# Side-chain swaps in an antibody Fv against TsaE

Our target is the tRNA threonylcarbamoyladenosine biosynthesis protein TsaE from Candidatus Kaiserbacteria: MKVTEIKINSLEELDAYGIDLLTQLQIKDRDKAVVLALSGDLGAGKTTLVQTIARDLGVIEVVTSPTFVIMKQYETSDKYFSKLIHIDAYRIEDVTEMKPLGFENLLKQANTLICIEWAERIKPLLPKDTLTLELANNNNGTHTIKSHG

We start from this antibody Fv, numbered sequentially along each chain: VH: EVQLQESGPSLVKPSQTLSLTCSVTGDSITSGWWSWIRKFPGNKLEYMGYIDDEGNTYYHPSLKSRISITRDTSKNQYYLQLNSVTTEDTATYYCARMPLDYWGQGTSVTVSS VL: DIVLTQSPATLSVTPGDSVSLSCRASQSLFRALHWYQQKSHESPRLLIKYANELESGIPSRFSGSGSGTDFTLSINSVETEDFGMYFCQQSFMEPLTFGGGTKLEIK

Computed backbone of the complex, before any changes:
């Protein structure tokens, strides 16, 4: 993965980006969880991107912000990722707080995509091969996504 | 000051639909997430679901074939509908704001022939 | 579903005693465990959020501790107004679940 930056000008472009992103994630080693790390301020589009990915995976439920829970799990109809885990790390202030969560065991789950909002809060715990996206709202109806492979 | 108040029937016959209203004052329902919780005889609490600030819903898996949570933003009210009730749905029903810091007073509902 | 097991089911004490109530989770919750008090004919009242954060307006004799799977609510010098039911509740993942409760009663 290389560093790239793109501008998203519409929901159609976000949808196309999500399909391409999911394809990149689906070719990774699935004997363990694949991690997508999302950073950016409130309103940067993190939850919207997760909603796009969930739709493409065939999640039936409406994906909502994990604001009041730490983790949400969804069954999928995707042949590569049978489970989507959506985590909000906003309330994590010290990465040692992740030990009680059993995060290492989550990372071992096969055929699982883990999307983490506010992932910068737990950056030292992320797998080395984590795809990291930095999202920004341009405040004109467009968004910028920086990819760090 | 946020206040929630439940209203609705205290007695419902089996197989009917239970309909409850939560009236919210002191906050707009478009600014928060709003939930229903019930307490069975014997002090067992069950989280039933919520409606979020955009109108999206979450339902407990055991209820999702029978439950509906809706809102009317012009009345600042949100609603619970529970279809096909049985005596096992007899409980005190609460509305509450997420993260469950403000609760209504509760309304007792008996399901009986 | 995450099961929360509270113990003891009933705790009989004299005002002035200090007590601890236990909540054990079937899996790790991080600190996403909250404590509620419910007195007779009242709605639940939030006491402690995120294991150890005292809610505004709650007396300082209440405190919470723990993380992971084992959590404790402590009441230092129980007052007569403290008798009632105590519930733990988890917000780690959906569905949100409650413990079965501990009844704190006068001896």
């Amino acid at each position: 993965m290389k560093v790239t930056e793109i501008k998203i000008n519409s929901l159609e472009e976000l949808d196309a980006y999500g399909i391409d992103l999911l394809t990149q994630l689906q070719i990774k080693d699935r004997d363990k969880a694949v991690v997508l790390a999302l950073s950016g301020d409130l309103g940067a589009g993190k939850t919207t991107l997760v909603q796009t990915i969930a739709r493409d995976l065939g999640v039936i439920e409406v994906v909502t912000s994990p604001t009041f829970v730490i983790m949400k799990q969804y069954e999928t109809s995707d042949k590569y990722f049978s489970k989507l885990i959506h985590i909000d790390a906003y309330r994590i202030e010290d990465v040692t707080e992740m030990k009680p969560l059993g995060f290492e065991n989550l990372l071992k789950q096969a055929n699982t995509l883990i999307c983490i909002e506010w992932a910068e809060r737990i950056k030292p715990l992320l797998p080395k091969d984590t795809l990291t996206l930095e999202l920004a709202n341009n405040n004109n109806g467009t968004h910028t996504i920086k990819s760090h492979g | 000051e946020v206040q929630l108040q439940e209203s609705g029937p205290s007695l419902v016959k089996p197989s009917q639909t239970l309909s409850l209203t939560c009236s919210v004052t002191g906050d707009s329902i478009t600014s928060g997430w709003w939930s229903w919780i019930r307490k069975f005889p014997g002090n067992k609490l069950e989280y039933m679901g919520y409606i979020d600030d955009e109108g999206n819903t979450y339902y407990h898996p055991s209820l999702k074939s029978r439950i509906s949570i809706t809102r009317d933003t012009s009345k600042n009210q949100y609603y619970l509908q529970l279809n096909s009730v049985t005596t096992e749905d007899t409980a005190t029903y609460y509305c509450a704001r997420m993260p469950l810091d403000y609760w209504g007073q509760g309304t007792s509902v008996t399901v009986s022939s | 579903d995450i099961v929360l097991t509270q113990s003891p089911a009933t705790l009989s004490v004299t005002p002035g005693d200090s007590v601890s109530l236990s909540c054990r989770a079937s899996q790790s919750l991080f600190r996403a465990l909250h404590w509620y008090q419910q007195k007779s004919h009242e709605s639940p009242r939030l006491l402690i959020k995120y294991a150890n954060e005292l809610e505004s307006g709650i007396p300082s004799r209440f405190s919470g501790s723990g993380s992971g799977t084992d959590f404790t609510l402590s009441i230092n010098s129980v007052e007569t107004e403290d008798f009632g039911m105590y519930f733990c509740q988890q917000s780690f993942m959906e569905p949100l679940t409650f413990g079965g409760g501990t009844k704190l009663e006068i001896k």

Nothing here is measured; the structures and binding effects are all computational predictions.

## Heavy-chain Tyr50Lys / light-chain Phe30Gly

Our first step replaces an aromatic residue on each chain. Heavy-chain Tyr50, which becomes lysine, hydrogen-bonds to target Thr64 and Lys72. Light-chain Phe30, which becomes glycine, rests against target Ile70, Ile92, Glu97 and Leu101.

We try the pair, and predicted binding drops, so the starting design remains the parent, our best so far. There is no reliable pose to inspect. Lysine may repel target Lys72, and glycine gives up a whole ring's packing, but we cannot divide the blame.

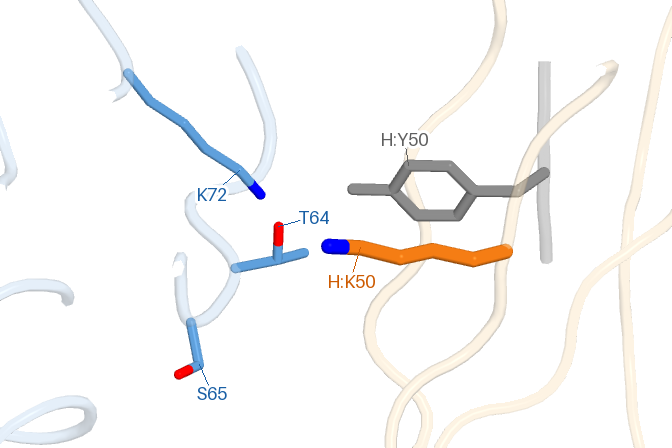
Heavy-chain Tyr50Lys, with the old side chain in gray, the new one in orange, and target Thr64, Ser65 and Lys72 in blue. The close-ups each come from a single predicted structure, whose polar contacts are dashed; the text follows the consensus of the predictions, so the two can differ.

## Light-chain Tyr50Gln

The light chain has its own Tyr50, which lies against target Arg91 and hydrogen-bonds to it. We swap it for glutamine.

Computed against the parent, the outcome is negative for binding. The new contacts are uncertain. Glutamine can still make hydrogen bonds, so what we miss may be tyrosine's reach, or its flat ring beside the arginine's positive charge.

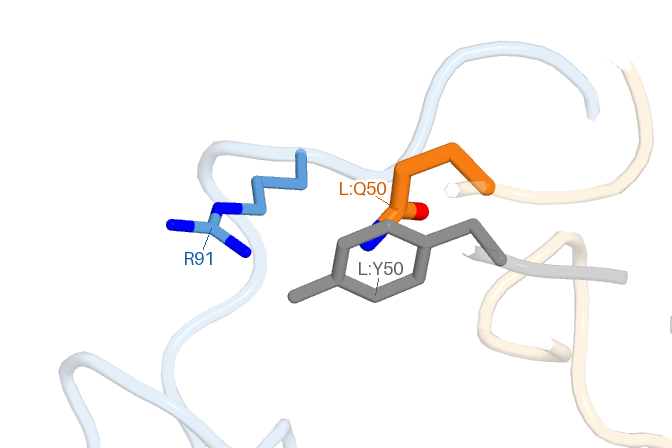
Light-chain Tyr50Gln beside target Arg91.

## Light-chain Leu29His

Light-chain Leu29 only grazes target Leu101. Here it becomes histidine.

After this swap, the predicted affinity is lower. We get no dependable pose, and so faint a contact hardly explains the loss. Perhaps the leucine supports its own loop in a way that the more polar histidine cannot.

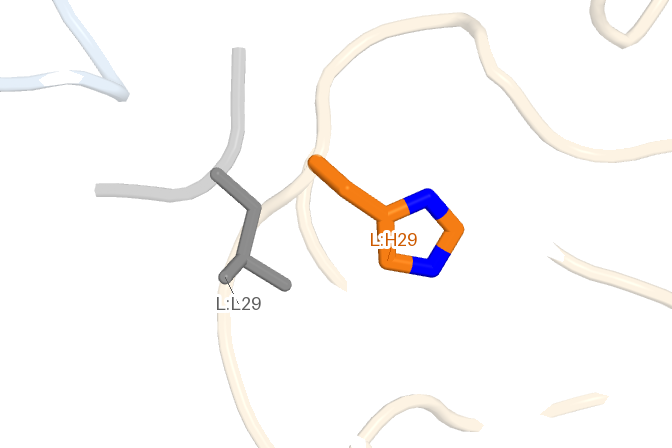
Light-chain Leu29His, with no target residue near enough to draw.

## Light-chain Phe92Val

Now we put valine in place of light-chain Phe92. This residue packs against target Ile70, Met71 and Leu101, while its backbone hydrogen-bonds to the backbones of Ile70 and Met71.

We try it, and modelled binding falls. The complex cannot be placed with confidence. Valine has the same backbone groups to offer, so the likelier cost is its short side chain covering less of this hydrophobic patch.

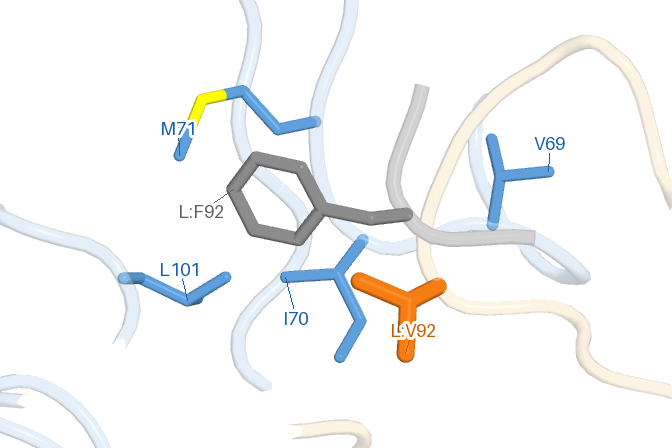
Light-chain Phe92Val with target Val69, Ile70, Met71 and Leu101.

## Heavy-chain Asn56Gly / light-chain Phe30Gly

This step puts glycine at heavy-chain Asn56, which touches target Val62, and at light-chain Phe30, the ring among target Ile70, Ile92, Glu97 and Leu101.

Compared with the parent, the computed effect on binding is negative. Without a trustworthy structure, we can only suspect lost packing and floppier loops. Phe30Gly is common to this step and the first, but neither tests it alone.

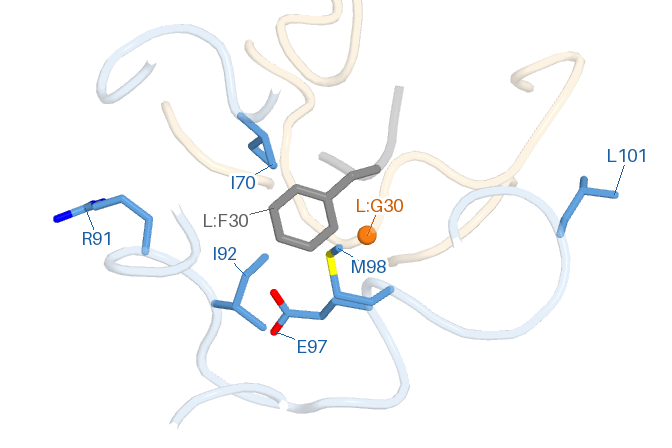
Light-chain Phe30Gly amid target Ile70, Arg91, Ile92, Glu97, Met98 and Leu101.

## Light-chain Phe30Ser/Leu96Asn

Next, that same light-chain Phe30 becomes serine, and light-chain Leu96, which just brushes target Val69, becomes asparagine.

After both swaps, the expected affinity is lower, and the starting design is still our parent. No convincing pose emerges. Both swaps put polar groups where hydrophobic ones face largely nonpolar target side chains, and either could be responsible.

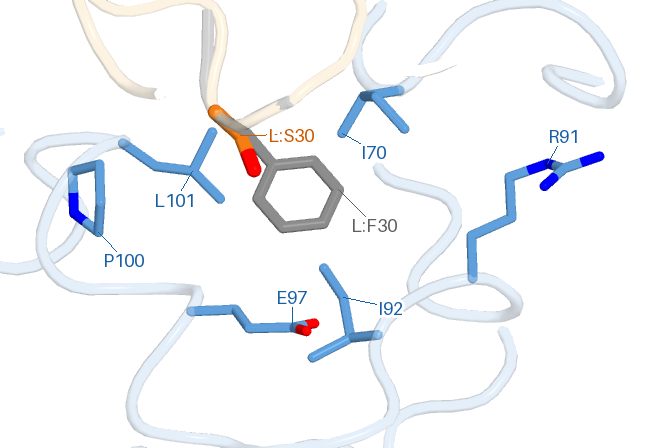
Light-chain Phe30Ser, laid onto the parent's pose, near target Ile70, Ile92, Glu97 and Leu101.

## Heavy-chain Tyr50Gly

We return to heavy-chain Tyr50, the hydrogen-bond partner of target Thr64 and Lys72, and change it alone to glycine.

When we try this, binding drops in the model. The pose is unresolved, but a single swap tells us more than a pair: the tyrosine itself appears to matter, probably through its hydrogen bonds and the space it fills.

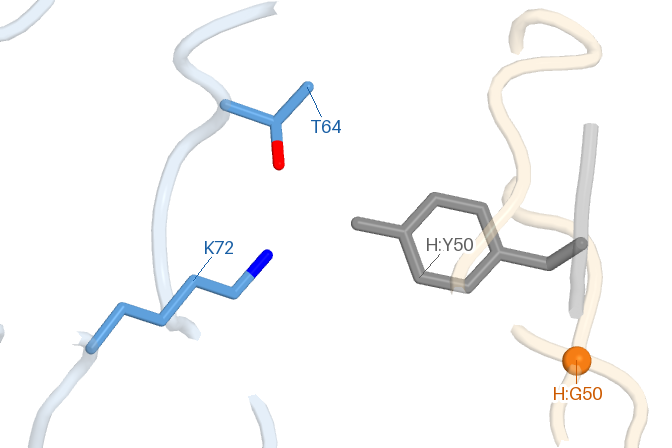
Heavy-chain Tyr50Gly with target Thr64 and Lys72.

## Light-chain Ser28Asp

Light-chain Ser28 hydrogen-bonds to the backbone of target Pro100 and Leu101, and leans on Leu101. We make it aspartate.

Computed against the parent, the outcome is positive for binding, and this becomes our new parent. Asp28 sits against target Pro100 without the serine's hydrogen bonds. Elsewhere, heavy-chain Trp33 picks up target Thr67, and light-chain Phe30 leaves target Ile70 and reaches Leu125. Light-chain Arg31 loses its salt bridge to target Glu97, while light-chain Glu53 comes near the like-charged target Glu93. The interface seems to resettle, and this mixed balance does not clearly explain the gain.

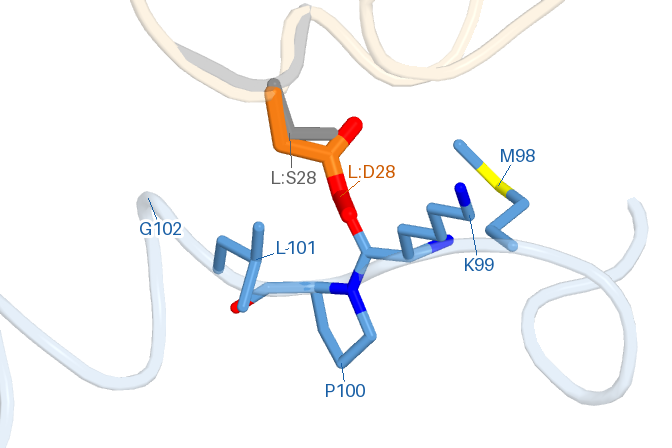
Light-chain Ser28Asp, with the old binder laid onto the new pose, beside target Met98 through Gly102.

## Light-chain Tyr50Glu/Glu94Gln

In this parent, light-chain Tyr50 rests on target Arg91, and light-chain Glu94 on target Lys72. They become glutamate and glutamine, respectively.

After these swaps, the predicted affinity is far lower, with no credible pose. You might expect glutamate to suit an arginine, but it removes the ring, just as glutamine does at that position. Meanwhile, Glu94Gln takes a negative charge away from a lysine. Both losses could contribute.

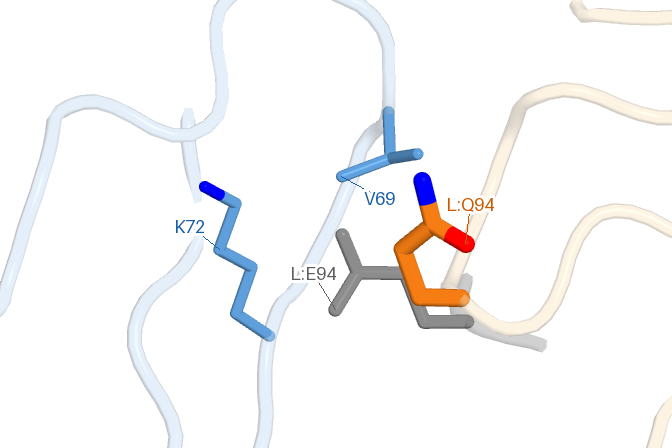
Light-chain Glu94Gln, laid onto the parent's pose, with target Val69 and Lys72.

## Light-chain Phe30Trp/Ser91Asp

Light-chain Phe30 now contacts target Ile92, Val95, Met98 and Leu125, and we enlarge it to tryptophan. Light-chain Ser91, bonded backbone to backbone with target Ile70, becomes aspartate.

We try them together, and modelled binding drops sharply. We cannot say where the new side chains settle. Tryptophan may be too bulky, or aspartate may bury a charge beside hydrophobic target residues.

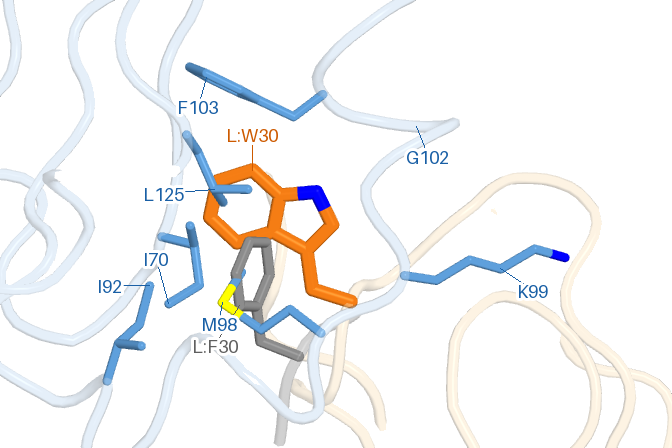
Light-chain Phe30Trp among target residues including Ile70, Ile92, Met98 and Leu125.

## Light-chain Phe30Tyr

We stay with light-chain Phe30, still against target Ile92, Val95, Met98 and Leu125, and add a hydroxyl by making it tyrosine.

Relative to the parent, the computed outcome favors binding, so we carry Tyr30 forward. It packs against target Ile70, Ile92, Glu97 and Met98, and hydrogen-bonds to the backbone of target Glu93 and Asp94. The likely advantage is a ring that keeps its packing while anchoring to a polar loop.

Nearby, light-chain Asp28 gains a hydrogen bond to the backbone of target Lys99, and light-chain Arg31 recovers its salt bridge with target Glu97. Light-chain Glu53 no longer crowds target Glu93, although light-chain Ala32 loses its packing against target Ile70, and light-chain Ser91 its backbone bond there.

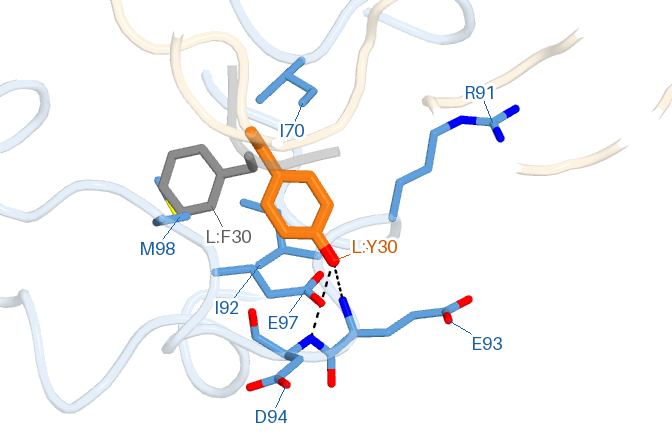
Light-chain Phe30Tyr with target Ile70, Ile92, Glu93, Asp94, Glu97 and Met98.

## Light-chain Ser91Thr

Light-chain Ser91 now only skims target Phe68, Val69 and Ile70. Swapping it for threonine adds a methyl group.

After the swap, the predicted affinity is about the same, and we keep the parent. Thr91 restores the backbone hydrogen bond with target Ile70, but light-chain Tyr50 loses its hydrogen bond to target Arg91. The changes may simply cancel.

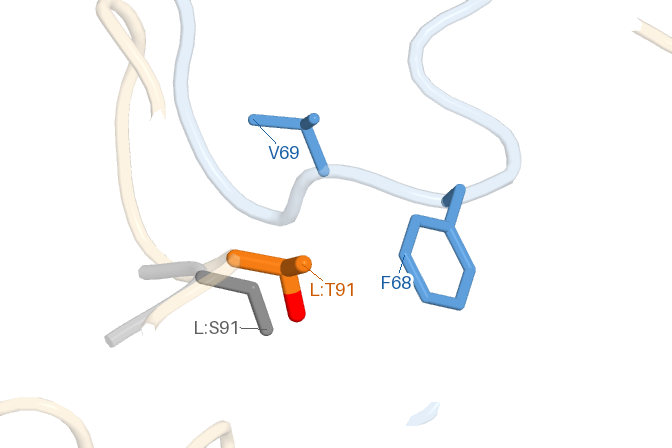
Light-chain Ser91Thr beside target Phe68 and Val69.

## Heavy-chain Tyr50Arg/Asn56Pro

Here heavy-chain Tyr50, hydrogen-bonded to target Lys72, becomes arginine. Heavy-chain Asn56, against target Val62, becomes proline.

We try the pair, and predicted binding falls steeply, leaving no pose we can rely on. Arginine would bring a positive charge toward the target's lysine, and proline could distort the binder's loop. Recall, though, that glycine also fares worse at position 50, so merely losing tyrosine may be part of the cost.

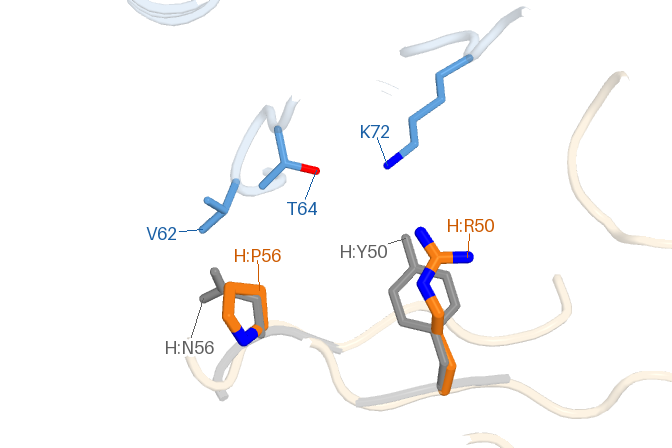
Heavy-chain Tyr50Arg/Asn56Pro, laid onto the parent's pose, with target Val62, Thr64 and Lys72.

## Light-chain Met93Leu

Light-chain Met93 lies against target Met71 and Gln73. We swap it for leucine, which is also hydrophobic but branched.

Computed against the parent, the outcome is strongly negative for binding. The new pose is uncertain, and the old contacts do not explain so large a loss from so conservative a swap.

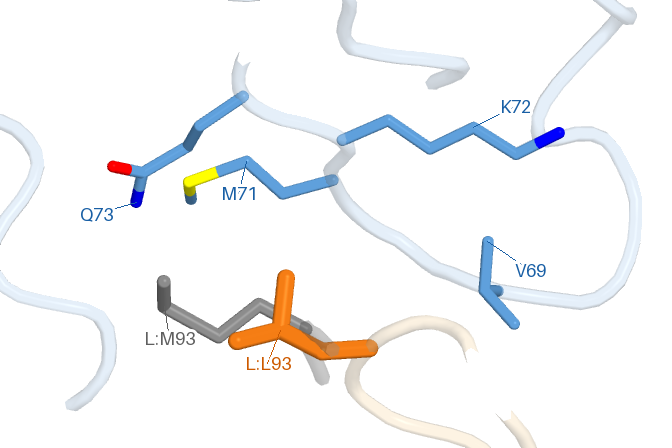
Light-chain Met93Leu with target Val69, Met71, Lys72 and Gln73.

## Light-chain Arg31Lys/Leu96Ile

Light-chain Arg31 forms salt bridges with target Glu93 and Glu97, and packs against the latter. It becomes lysine, while light-chain Leu96, scarcely touching target Val69, becomes isoleucine.

After these swaps, the expected affinity is higher, and both enter the parent. Lys31 keeps the packing and salt bridge with target Glu97, though not the bridge to Glu93. Ile96 now sits against target Val69, and light-chain Ser91 regains its backbone bond with target Ile70. A closer fit along this stretch may be the reason, but we cannot credit either swap alone.

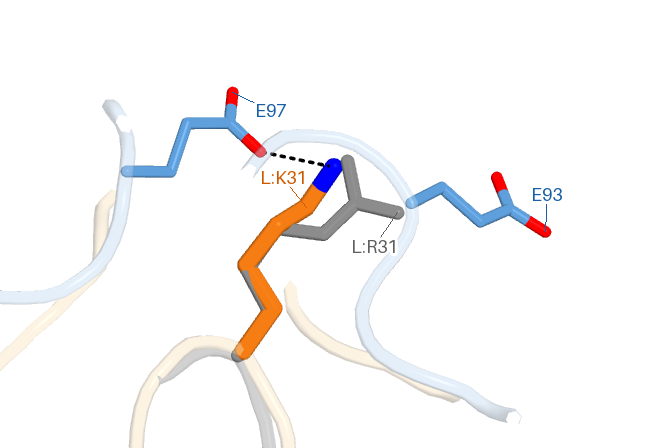
Light-chain Arg31Lys with target Glu93 and Glu97.

## Light-chain Ser91Thr/Met93Leu

Now we combine threonine at light-chain Ser91 with leucine at light-chain Met93. In this parent, Ser91 has its backbone bond with target Ile70, and Met93 touches target Met71.

We try both, and modelled binding rises, so both are kept. Thr91 holds the backbone bond, and Leu93 contacts target Met71 and Gln73. Light-chain Tyr30 loses its packing against target Ile70, and light-chain Glu94 against target Val69.

Remember that, singly and on the previous parent, one swap is neutral and the other much worse. They may accommodate each other, or Lys31 and Ile96 may have changed their surroundings. The contacts do not settle which.

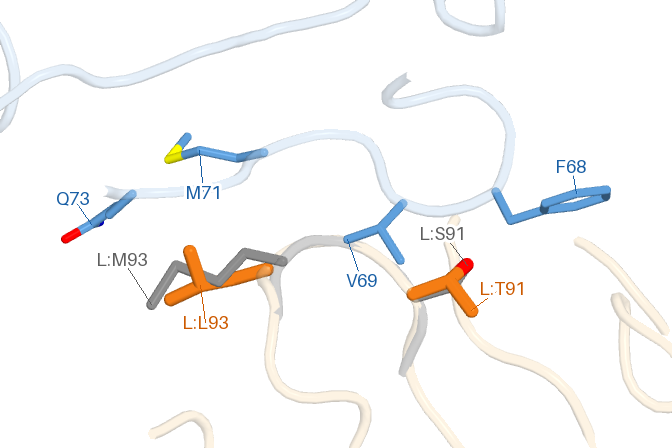
Light-chain Ser91Thr/Met93Leu with target Phe68, Val69, Met71 and Gln73.

## Light-chain Ser28Asp/Phe30Tyr/Arg31Lys/Ser91Thr/Met93Leu/Leu96Ile

These swaps, with the heavy chain unchanged, make our best design. Its interface is confidently modelled, and it is predicted to bind far better than the start.

Here is its sequence: VH: EVQLQESGPSLVKPSQTLSLTCSVTGDSITSGWWSWIRKFPGNKLEYMGYIDDEGNTYYHPSLKSRISITRDTSKNQYYLQLNSVTTEDTATYYCARMPLDYWGQGTSVTVSS VL: DIVLTQSPATLSVTPGDSVSLSCRASQDLYKALHWYQQKSHESPRLLIKYANELESGIPSRFSGSGSGTDFTLSINSVETEDFGMYFCQQTFLEPITFGGGTKLEIK

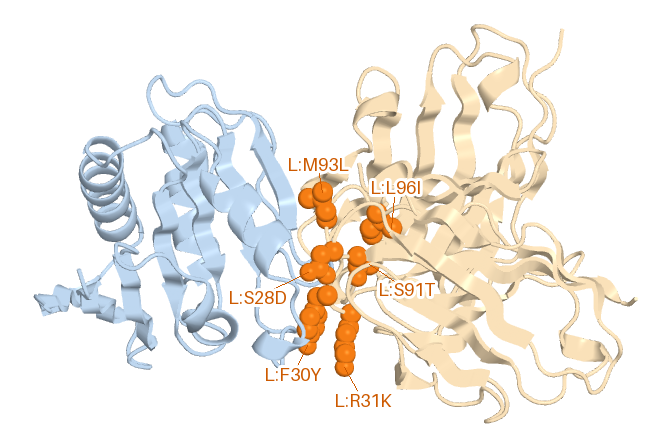
The whole final complex, with the target in pale blue, the binder in pale orange, and side chains that differ from the start as orange spheres.

So what does this target want? Along target Phe68 to Gln73, the predictions favor backbone pairing surrounded by hydrophobic packing. Light-chain Thr91, Phe92 and Glu94 supply the backbone bonds. Light-chain Phe92, Leu93 and Ile96 supply packing, while heavy-chain Trp33, Met98 and Pro99, never varied here, cover target Phe68.

Around target Ile92 to Lys99, they favor a hydroxyl-bearing ring at light-chain position 30, aspartate at 28, and a positive side chain at 31 facing target Glu97. Target Lys72 and Arg91 each get a tyrosine and a carboxylate: heavy-chain Tyr50 and light-chain Glu94 for the lysine, light-chain Tyr50 and Glu53 for the arginine. Heavy-chain Asn56 and Lys64 complete the interface at target Val62 and Glu61, respectively.

The predictions discourage replacing either Tyr50, shrinking light-chain Phe92, or putting histidine at light-chain 29. On the weaker evidence of paired swaps, they also discourage tiny residues or tryptophan at light-chain 30, aspartate at 91, glutamine at 94 and asparagine at 96. And they favor light-chain Leu93 only in the company of Thr91, Lys31 and Ile96, so judge each swap on the parent that will carry it.